Biochemist: The target is a phage tail assembly protein from Hyphomicrobiales, or possibly one domain of it: MTKFLDLDAVTAKAEFTVKLNGTEHKLKIASVETFIQNQKEIEKLSLAATAAEELEVVIGIIKRAFPTMPEKEIRGLNLIQLEAIKDFALSANGEKVEPAEGEAPAEGNG

The starting binder is an antibody Fv: VH: QITLKESGPTLVKPTQTLTLTCTVSGFPVSEYNVNWIRQPPGKALEWLGVIMWLGFKMYNAAFMSRLTITKDNSKNQVVLTMNNMDPVDTATYYCARTIQGERNVGFDYWGQGTLVTVSS VL: DIQMTQSPSSLSASVGDRVTITCKASQDVDSYVAWYQQKPGKAPKLLIYDASSRYTGVPDRFSGSGYGTDFTFTISSLQPEDIATYFCQQNYGNHMTFGQGTKLEIK

This is the structural model for those sequences.
């Protein structure tokens, strides 16, 4: 049994990209801080949130997930595209923390 | 003409999973929030949850461990899935659209509702 | 959870009477309140949204007022077709609750 975990060797299982206007944009793997910020922004939405309020939260999520995508191009998406890329970004970041080959290493007192 | 129509089983056994589909016409579910609400016989309405038009979901905390709401923009449908049904879950289930305005307070269109009975 | 307490639970009045129903929220809900009419076997019908705005097609005998915790729904001159259960709803924040309802009967 190994009592060592090399965090630098733990990598995402897959690379995620989105193509927009002929340019491919790579997903930035979300840090814990980015994940917390996304959740805080989503939690600010009320049941009575306006379209503008929800749109700004979604745009923020996309900007953090795809830092190479210009905000102007994000704001130019139609609503179906915007929802799709938001769902893609959130799902992909959640799936990236899953261990590639099973259980986490090292158990017990080591 | 705006319509919402709930469809699915009307009788479910305890512990089974309920799946209800809200089929919407007259507006796209990509542009409006759609809610699920239930009303036990002779009792008050209970809000179950909402799927917002950009896909965010909010659930009533009392149900969130066994409740999932999803949508399909291409079919214009919203789906409720509720696990581990119990006889106390017997109710009429409605889907309803949130009104759009300066503040989105209230449900302006409701489906006719479907009674779901949970009994052994 | 934010509780909405309606008063009265039932009410009997004559045609032409002014009817008043109240809802009290257990905490401040701003103006995030709606009022509904529900007839037996039917889905609720929206009457008032955002505390005081009358929904399209709703007769002007129906009105609402309030802010914060105290909300009032009024029928200025009761009509025979107004027999129903009326209830309030708040959707402040991520909490949504309905009042228990007020059953309105005509004498």
């Amino acid at each position: 049994m190994t009592k060592f975990l090399d965090l630098d060797a733990v990598t995402a299982k897959a690379e995620f990209t989105v193509k927009l206007n002929g340019t491919e944009h790579k997903l930035k793997i979300a840090s814990v801080e980015t994940f917390i910020q996304n959740q805080k922004e989503i939690e600010k939405l009320s049941l009575a949130a306006t379209a503008a309020e929800e749109l700004e939260v979604v745009i923020g999520i996309i900007k953090r997930a795809f830092p190479t995508m210009p905000e102007k191009e994000i704001r130019g998406l139609n609503l179906i595209q915007l929802e799709a890329i938001k769902d893609f970004a959130l799902s992909a970041n959640g799936e990236k923390v899953e261990p590639a080959e099973g259980e986490a290493p090292a158990e017990g007192n080591g | 003409q705006i319509t919402l129509k709930e469809s699915g089983p009307t009788l479910v056994k305890p512990t089974q999973t309920l799946t209800l589909t809200c089929t919407v016409s007259g507006f796209p579910v990509s542009e409006y929030n759609v809610n699920w609400i239930r009303q036990p016989p002779g009792k008050a309405l209970e809000w179950l949850g909402v799927i917002m038009w950009l896909g965010f979901k909010m659930y009533n905390a009392a149900f969130m461990s066994r409740l999932t709401i999803t949508k399909d923009n291409s079919k214009n449908q919203v789906v409720l899935t509720m696990n581990n049904m119990d006889p106390v879950d017997t109710a009429t289930y409605y889907c309803a659209r949130t009104i759009q305005g300066e503040r989105n307070v209230g449900f302006d269109y409701w489906g006719q509702g479907t009674l779901v009975t949970v009994s052994s | 959870d934010i509780q909405m307490t309606q008063s009265p639970s039932s009410l009997s009045a004559s045609v032409g009477d002014r009817v008043t129903i109240t809802c009290k929220a257990s905490q401040d809900v701003d103006s995030y309140v709606a009022w509904y009419q529900q007839k037996p076997g039917k889905a609720p019908k929206l009457l008032i949204y955002d505390a005081s705005s009358r929904y399209t097609g709703v007769p002007d005998r129906f009105s609402g007022s309030g802010y914060g915790t105290d909300f009032t729904f009024t029928i200025s001159s009761l009509q025979p077709e107004d027999i129903a259960t009326y209830f309030c709803q708040q959707n402040y924040g991520n909490h949504m609750t309905f009042g228990q309802g007020t059953k309105l009967e005509i004498k």

Where does it sit?

Structural biologist: Against target helices and the loop from Leu45 to Thr50. Binder residues carry HC or LC for heavy or light chain, numbered sequentially along each; unprefixed residues are the target's. Every structure, gain, loss and tie here is computed rather than measured.

Biochemist: What do HC p.Met52Leu and HC p.Leu54Lys do?

Structural biologist: Predicted affinity is far lower. Originally, both CDR-H2 residues touch Glu54, and HC Leu54 also nestles against Leu55, Val58 and Leu82. Burying a charge there is probably costly, but this design cannot be placed reliably, and neither change is isolated. The start remains the baseline.

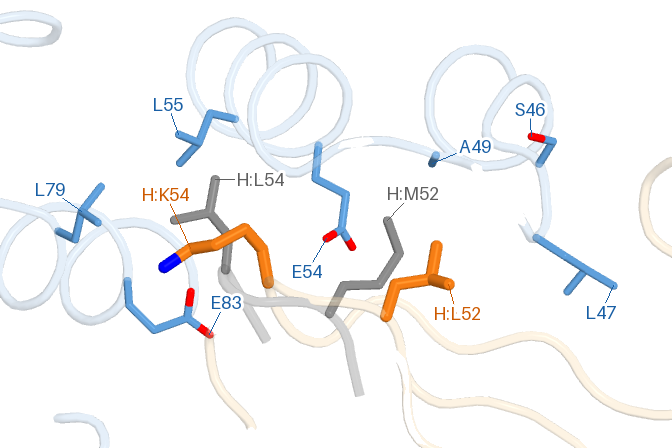
HC p.Met52Leu and HC p.Leu54Lys near Glu54, Leu55 and Leu79, with old side chains gray, new ones orange and target residues blue. Dashes in these pictures mark polar contacts in a single prediction; the discussion ignores those that don't recur across predictions.

Biochemist: And HC p.Val105Met with LC p.Asn94Lys?

Structural biologist: That design comes out ahead in the prediction and becomes the baseline. In CDR-L3, LC Asn94 only grazes the target loop, whereas the longer lysine lies against Glu43 and hydrogen-bonds to the Glu43 and Leu45 backbones. That reach may help; HC Met105 finds no lasting contact.

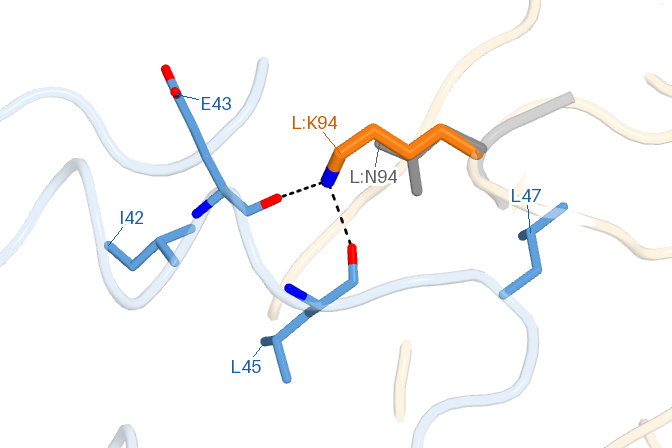
LC p.Asn94Lys near Glu43 and Leu45, with the old binder superimposed on the new pose.

Biochemist: What about HC p.Ser30Ile with HC p.Leu54Met?

Structural biologist: The modelled interface improves greatly, and both are kept. In CDR-H1, isoleucine packs against Leu79, Ile80 and Glu83, where serine hardly reaches. HC Met54 retains leucine's packing and backbone hydrogen bonds to Glu54 and Lys86, adding Leu79 and Glu83. Together they seem to cover this partly hydrophobic helix better.

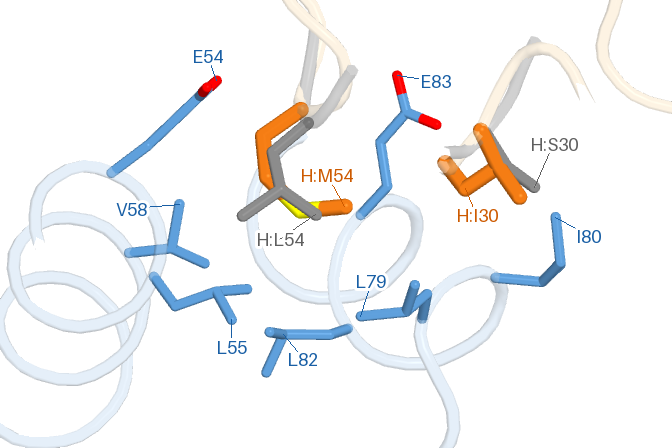
HC p.Ser30Ile and HC p.Leu54Met beside Leu55, Leu79, Ile80 and Glu83.

Biochemist: How do HC p.Glu31Tyr and HC p.Lys57Met fare?

Structural biologist: They are predicted to diminish binding. Faint contacts become firmer, with tyrosine against Leu79 and methionine against Pro99, backbone-bonded to Ala100. However, HC Asn104 loses its hydrogen bond to the Ala49 backbone, which may offset those gains.

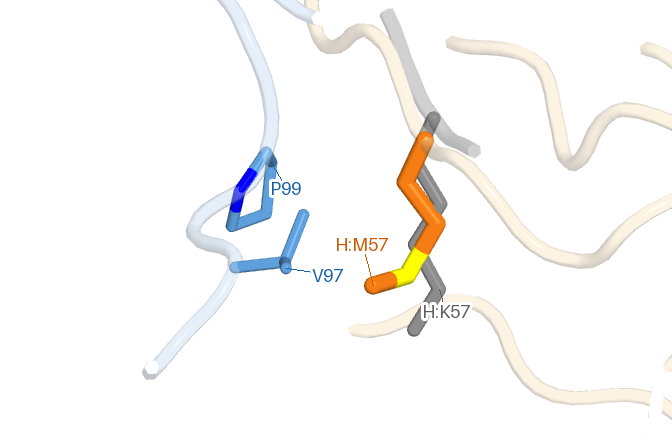
HC p.Lys57Met beside Val97 and Pro99.

Biochemist: And HC p.Asn104Met alone?

Structural biologist: Predicted affinity is about the same, so asparagine stays. This CDR-H3 position keeps touching Ala48 and exchanges its Ala49 hydrogen bond for packing against Thr50 and Ala51, apparently an even trade.

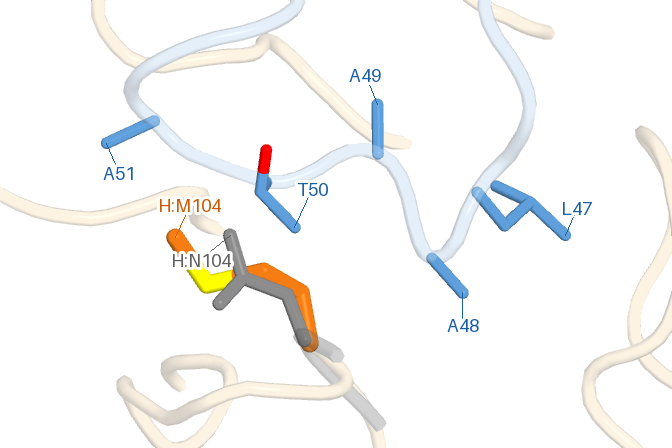
HC p.Asn104Met alongside Ala48, Ala49, Thr50 and Ala51.

Biochemist: What follows from HC p.Asn33Ile with HC p.Tyr59Phe?

Structural biologist: The modelled interface deteriorates. HC Asn33 skims Glu54 and HC Tyr59 rests on Pro99, but neither replacement holds a contact. Contacts with Ala49, Leu47 and Glu43 also disappear elsewhere, suggesting that the original polar groups help position neighboring loops.

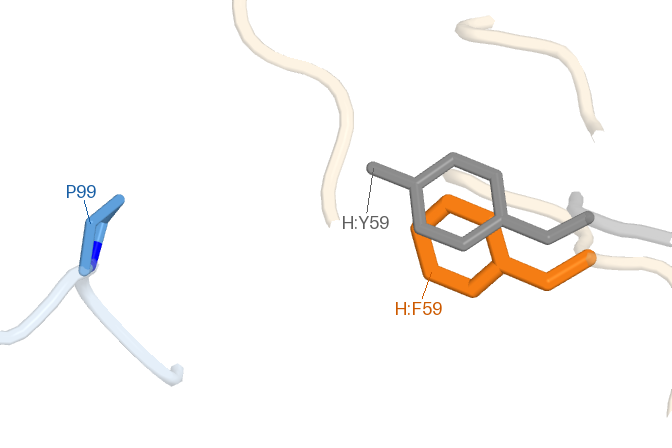
HC p.Tyr59Phe near Pro99.

Biochemist: What does the reversion HC p.Met54Leu do?

Structural biologist: It comes out behind in the prediction. Leucine preserves the backbone hydrogen bonds but gives up Leu79 and Glu83. This isolates a benefit from methionine, probably because its longer, flexible chain spans the two helices.

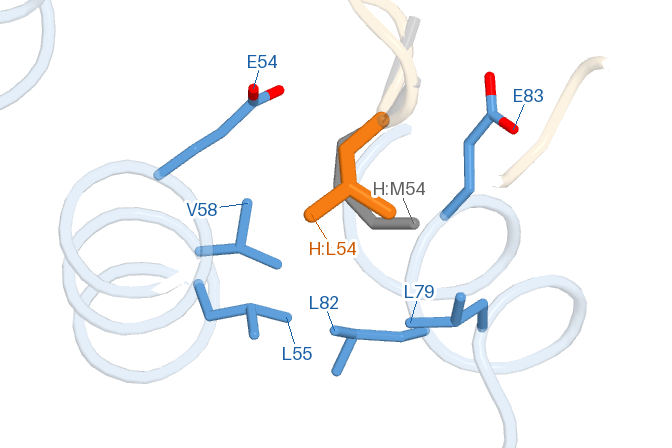
HC p.Met54Leu among Leu55, Val58, Leu79 and Glu83.

Biochemist: And HC p.Gly55Asn with HC p.Phe56Arg?

Structural biologist: Predicted affinity is much lower. Asparagine adds hydrogen bonds to Glu83 and Asp87, and arginine forms a salt bridge with Glu54. But phenylalanine's packing against Ile42, Val58, Lys86 and Val97 goes, the binder shifts, and neighboring CDR-H2 contacts with Glu54 break. Polar links seem a poor substitute for that ring.

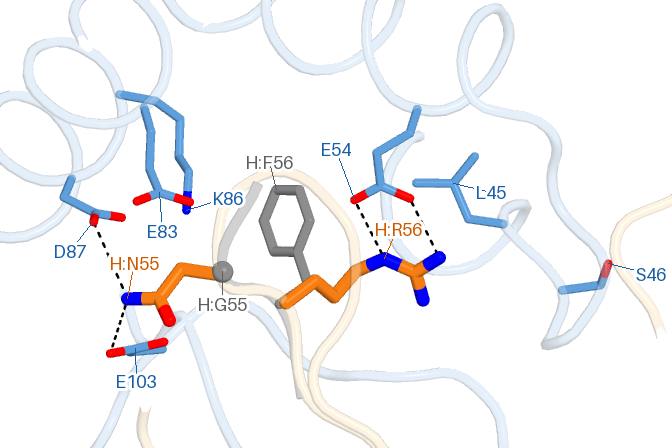
HC p.Gly55Asn and HC p.Phe56Arg near Leu45, Glu54, Glu83 and Asp87.

Biochemist: How about LC p.Gly93Phe?

Structural biologist: The prediction is essentially level, and glycine stays. The backbone hydrogen bond to Leu47 survives, and the ring meets Ser46 and Pro105. The binder moves, gaining backbone bonds to Ala100 but losing LC Lys94's packing against Glu43.

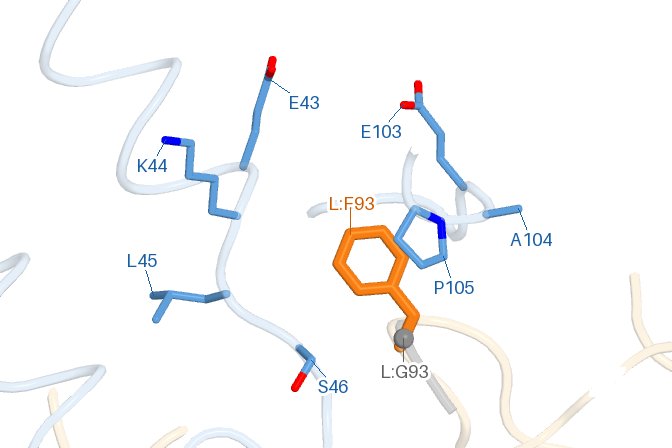
LC p.Gly93Phe beside Ser46 and Pro105.

Biochemist: What of HC p.Arg103Trp with LC p.Asn91Leu?

Structural biologist: This design falls behind in the prediction. Tryptophan covers Ala49, Thr50 and Ala51, whereas arginine only brushes Ala48. Meanwhile, leucine largely loses LC Asn91's contact with Leu47, which may matter more.

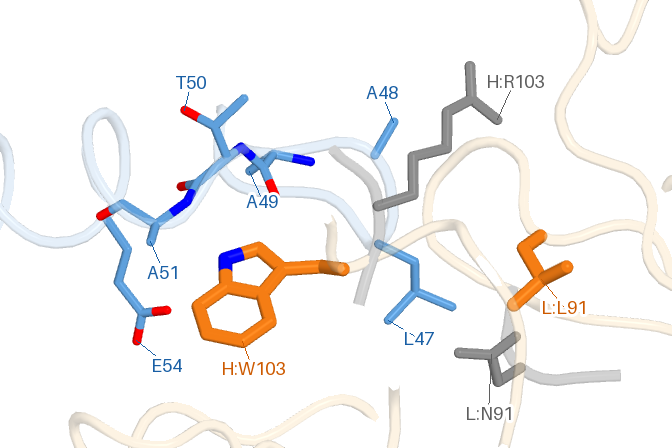
HC p.Arg103Trp and LC p.Asn91Leu around Leu47, Ala49, Thr50 and Ala51.

Biochemist: And LC p.Tyr32Lys?

Structural biologist: It is predicted to diminish binding. Either CDR-L1 side chain touches Ala48, though a flat ring plausibly covers that methyl group better. LC Lys94 also stops packing against Glu43.

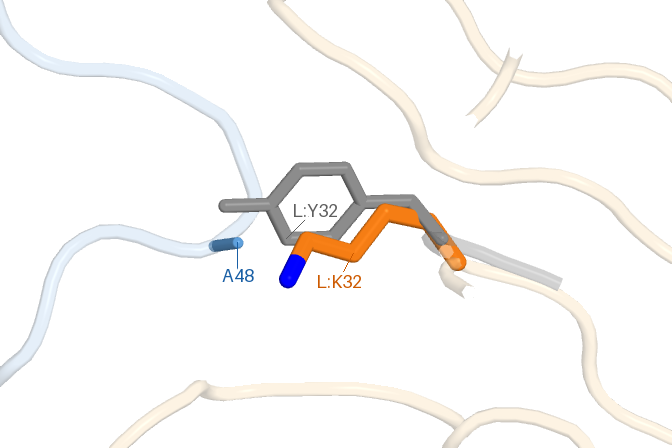
LC p.Tyr32Lys next to Ala48.

Biochemist: What happens with HC p.Met58Ile and LC p.His95Thr?

Structural biologist: Predicted affinity hardly moves, and neither is kept. Isoleucine holds Leu47 but swaps Leu45 and Ser46 for Ala100, while threonine touches Glu103 instead of Glu101. The binder resettles, gaining backbone bonds to Ala100 and losing packing against Glu43.

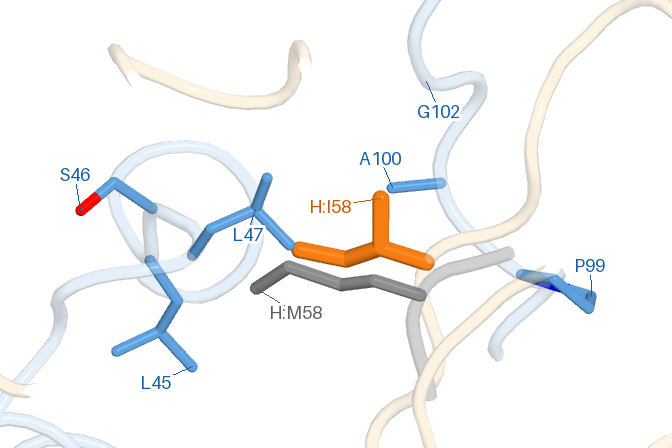
HC p.Met58Ile near Leu45, Leu47 and Ala100.

Biochemist: And HC p.Met58Trp?

Structural biologist: Here the modelled interface deteriorates. Tryptophan keeps Leu45 and Leu47 but loses Ser46. The isoleucine design loses Ser46 too without a net penalty, so bulk is the likelier problem.

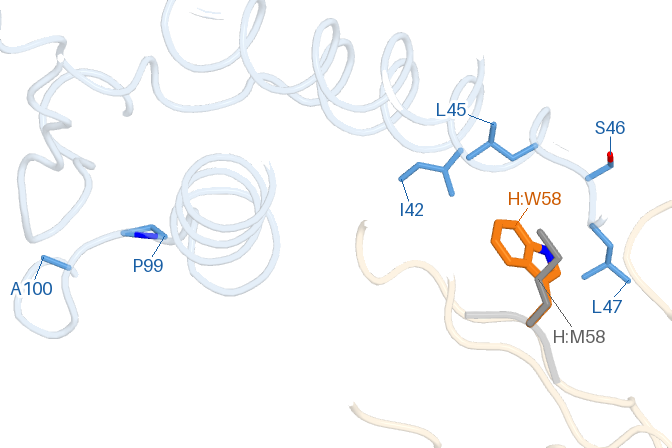
HC p.Met58Trp beside Leu45, Ser46 and Leu47.

Biochemist: How do HC p.Gln100Leu and HC p.Asn104Thr compare with the baseline?

Structural biologist: Predicted affinity is lower. HC position 100 has no stable contact either way. Threonine loses asparagine's hold on Ala48 and Ala49 and, unlike methionine there, offers no packing in return, which could explain the drop.

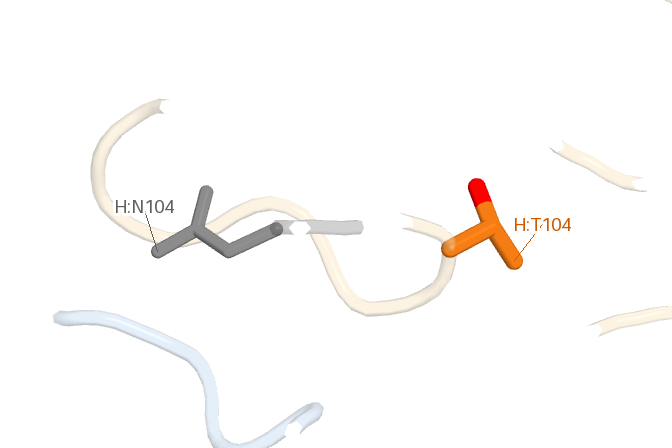
HC p.Asn104Thr, with the old binder superimposed on the new pose.

Biochemist: What does HC p.Trp53Gly do?

Structural biologist: It is predicted to boost binding and joins the baseline. Tryptophan packs against Ala51, Glu54, Leu55 and Leu79 and hydrogen-bonds to Glu54; glycine scarcely meets the target. The pose shifts, also shedding contacts with Leu82 and Leu45. These losses don't explain the gain, though glycine might let CDR-H2 settle with less strain.

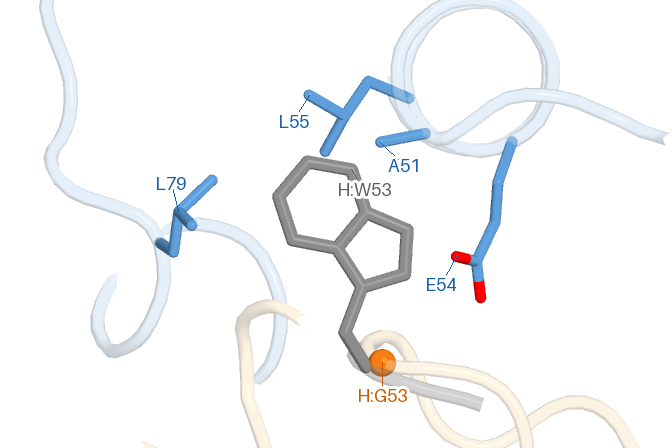
HC p.Trp53Gly near Ala51, Glu54, Leu55 and Leu79.

Biochemist: And HC p.Phe107Leu?

Structural biologist: It roughly ties in the prediction, so phenylalanine stays. Neither side chain engages the target steadily from this CDR-H3 position. Elsewhere, HC Met58 regains Leu45 while HC Phe56 loses Val57.

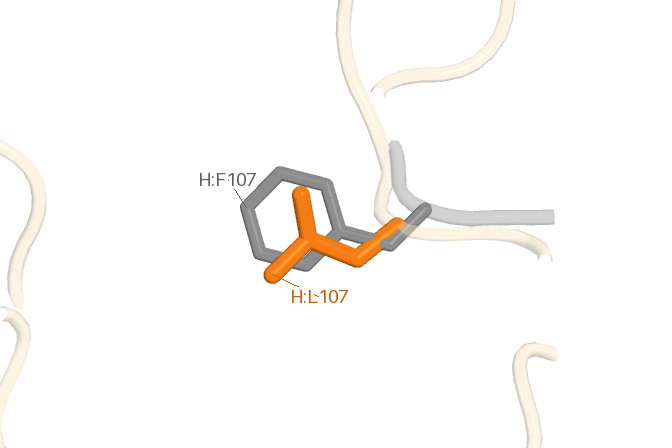
HC p.Phe107Leu, with no target residue near enough to draw.

Biochemist: What about HC p.Met54His with LC p.Tyr32Phe?

Structural biologist: That design comes out far behind in the prediction. Histidine keeps methionine's partners and adds a hydrogen bond to the Leu79 backbone, while phenylalanine nearly loses tyrosine's contact with Ala48. The contacts hardly account for so large a fall; a rigid, polar ring may suit the hydrophobic patch poorly.

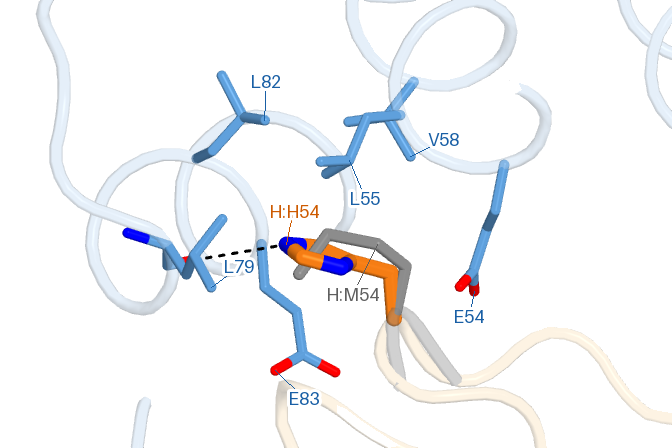
HC p.Met54His among Glu54, Leu55, Val58 and Leu79.

Biochemist: Which design is best overall?

Structural biologist: The one carrying HC p.Ser30Ile, HC p.Trp53Gly, HC p.Leu54Met, HC p.Val105Met and LC p.Asn94Lys. Its interface is confidently modelled, and it is far ahead of the start in the prediction: VH: QITLKESGPTLVKPTQTLTLTCTVSGFPVIEYNVNWIRQPPGKALEWLGVIMGMGFKMYNAAFMSRLTITKDNSKNQVVLTMNNMDPVDTATYYCARTIQGERNMGFDYWGQGTLVTVSS VL: DIQMTQSPSSLSASVGDRVTITCKASQDVDSYVAWYQQKPGKAPKLLIYDASSRYTGVPDRFSGSGYGTDFTFTISSLQPEDIATYFCQQNYGKHMTFGQGTKLEIK

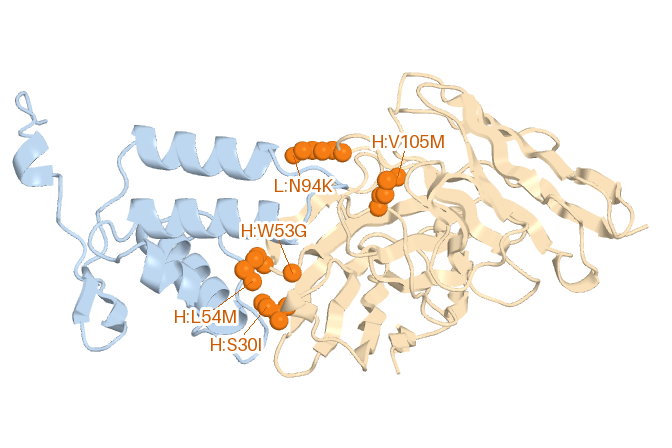
The final complex, with the target pale blue, the binder pale orange and side chains differing from the start as orange spheres.

Biochemist: So what does this target want from a binder?

Structural biologist: The predictions favor hydrophobic side chains on its helices: flexible HC Met54 across Leu55, Val58 and Leu79, aromatic HC Phe56 against Ile42 and Val58, and possibly HC Ile30 over Ile80. They prefer glycine to tryptophan at HC position 53. Polar anchors accompany this packing, with the HC Met54 backbone bonding to Glu54 and Lys86, and framework HC Lys71 and HC Asn73 holding Glu83.

Along the target loop, they favor enclosing Leu47 with HC Trp47, HC Met58 and LC Met96, covering Ala48 with LC Tyr32, and hydrogen-bonding to the target backbone through LC Gly93, LC Lys94 and HC Asn104, though methionine does about as well at HC position 104.

They disfavor tryptophan at HC position 58 and lysine at LC position 32. On the evidence of paired changes, charged or polar side chains at HC positions 54 and 56 are the ones most worth avoiding.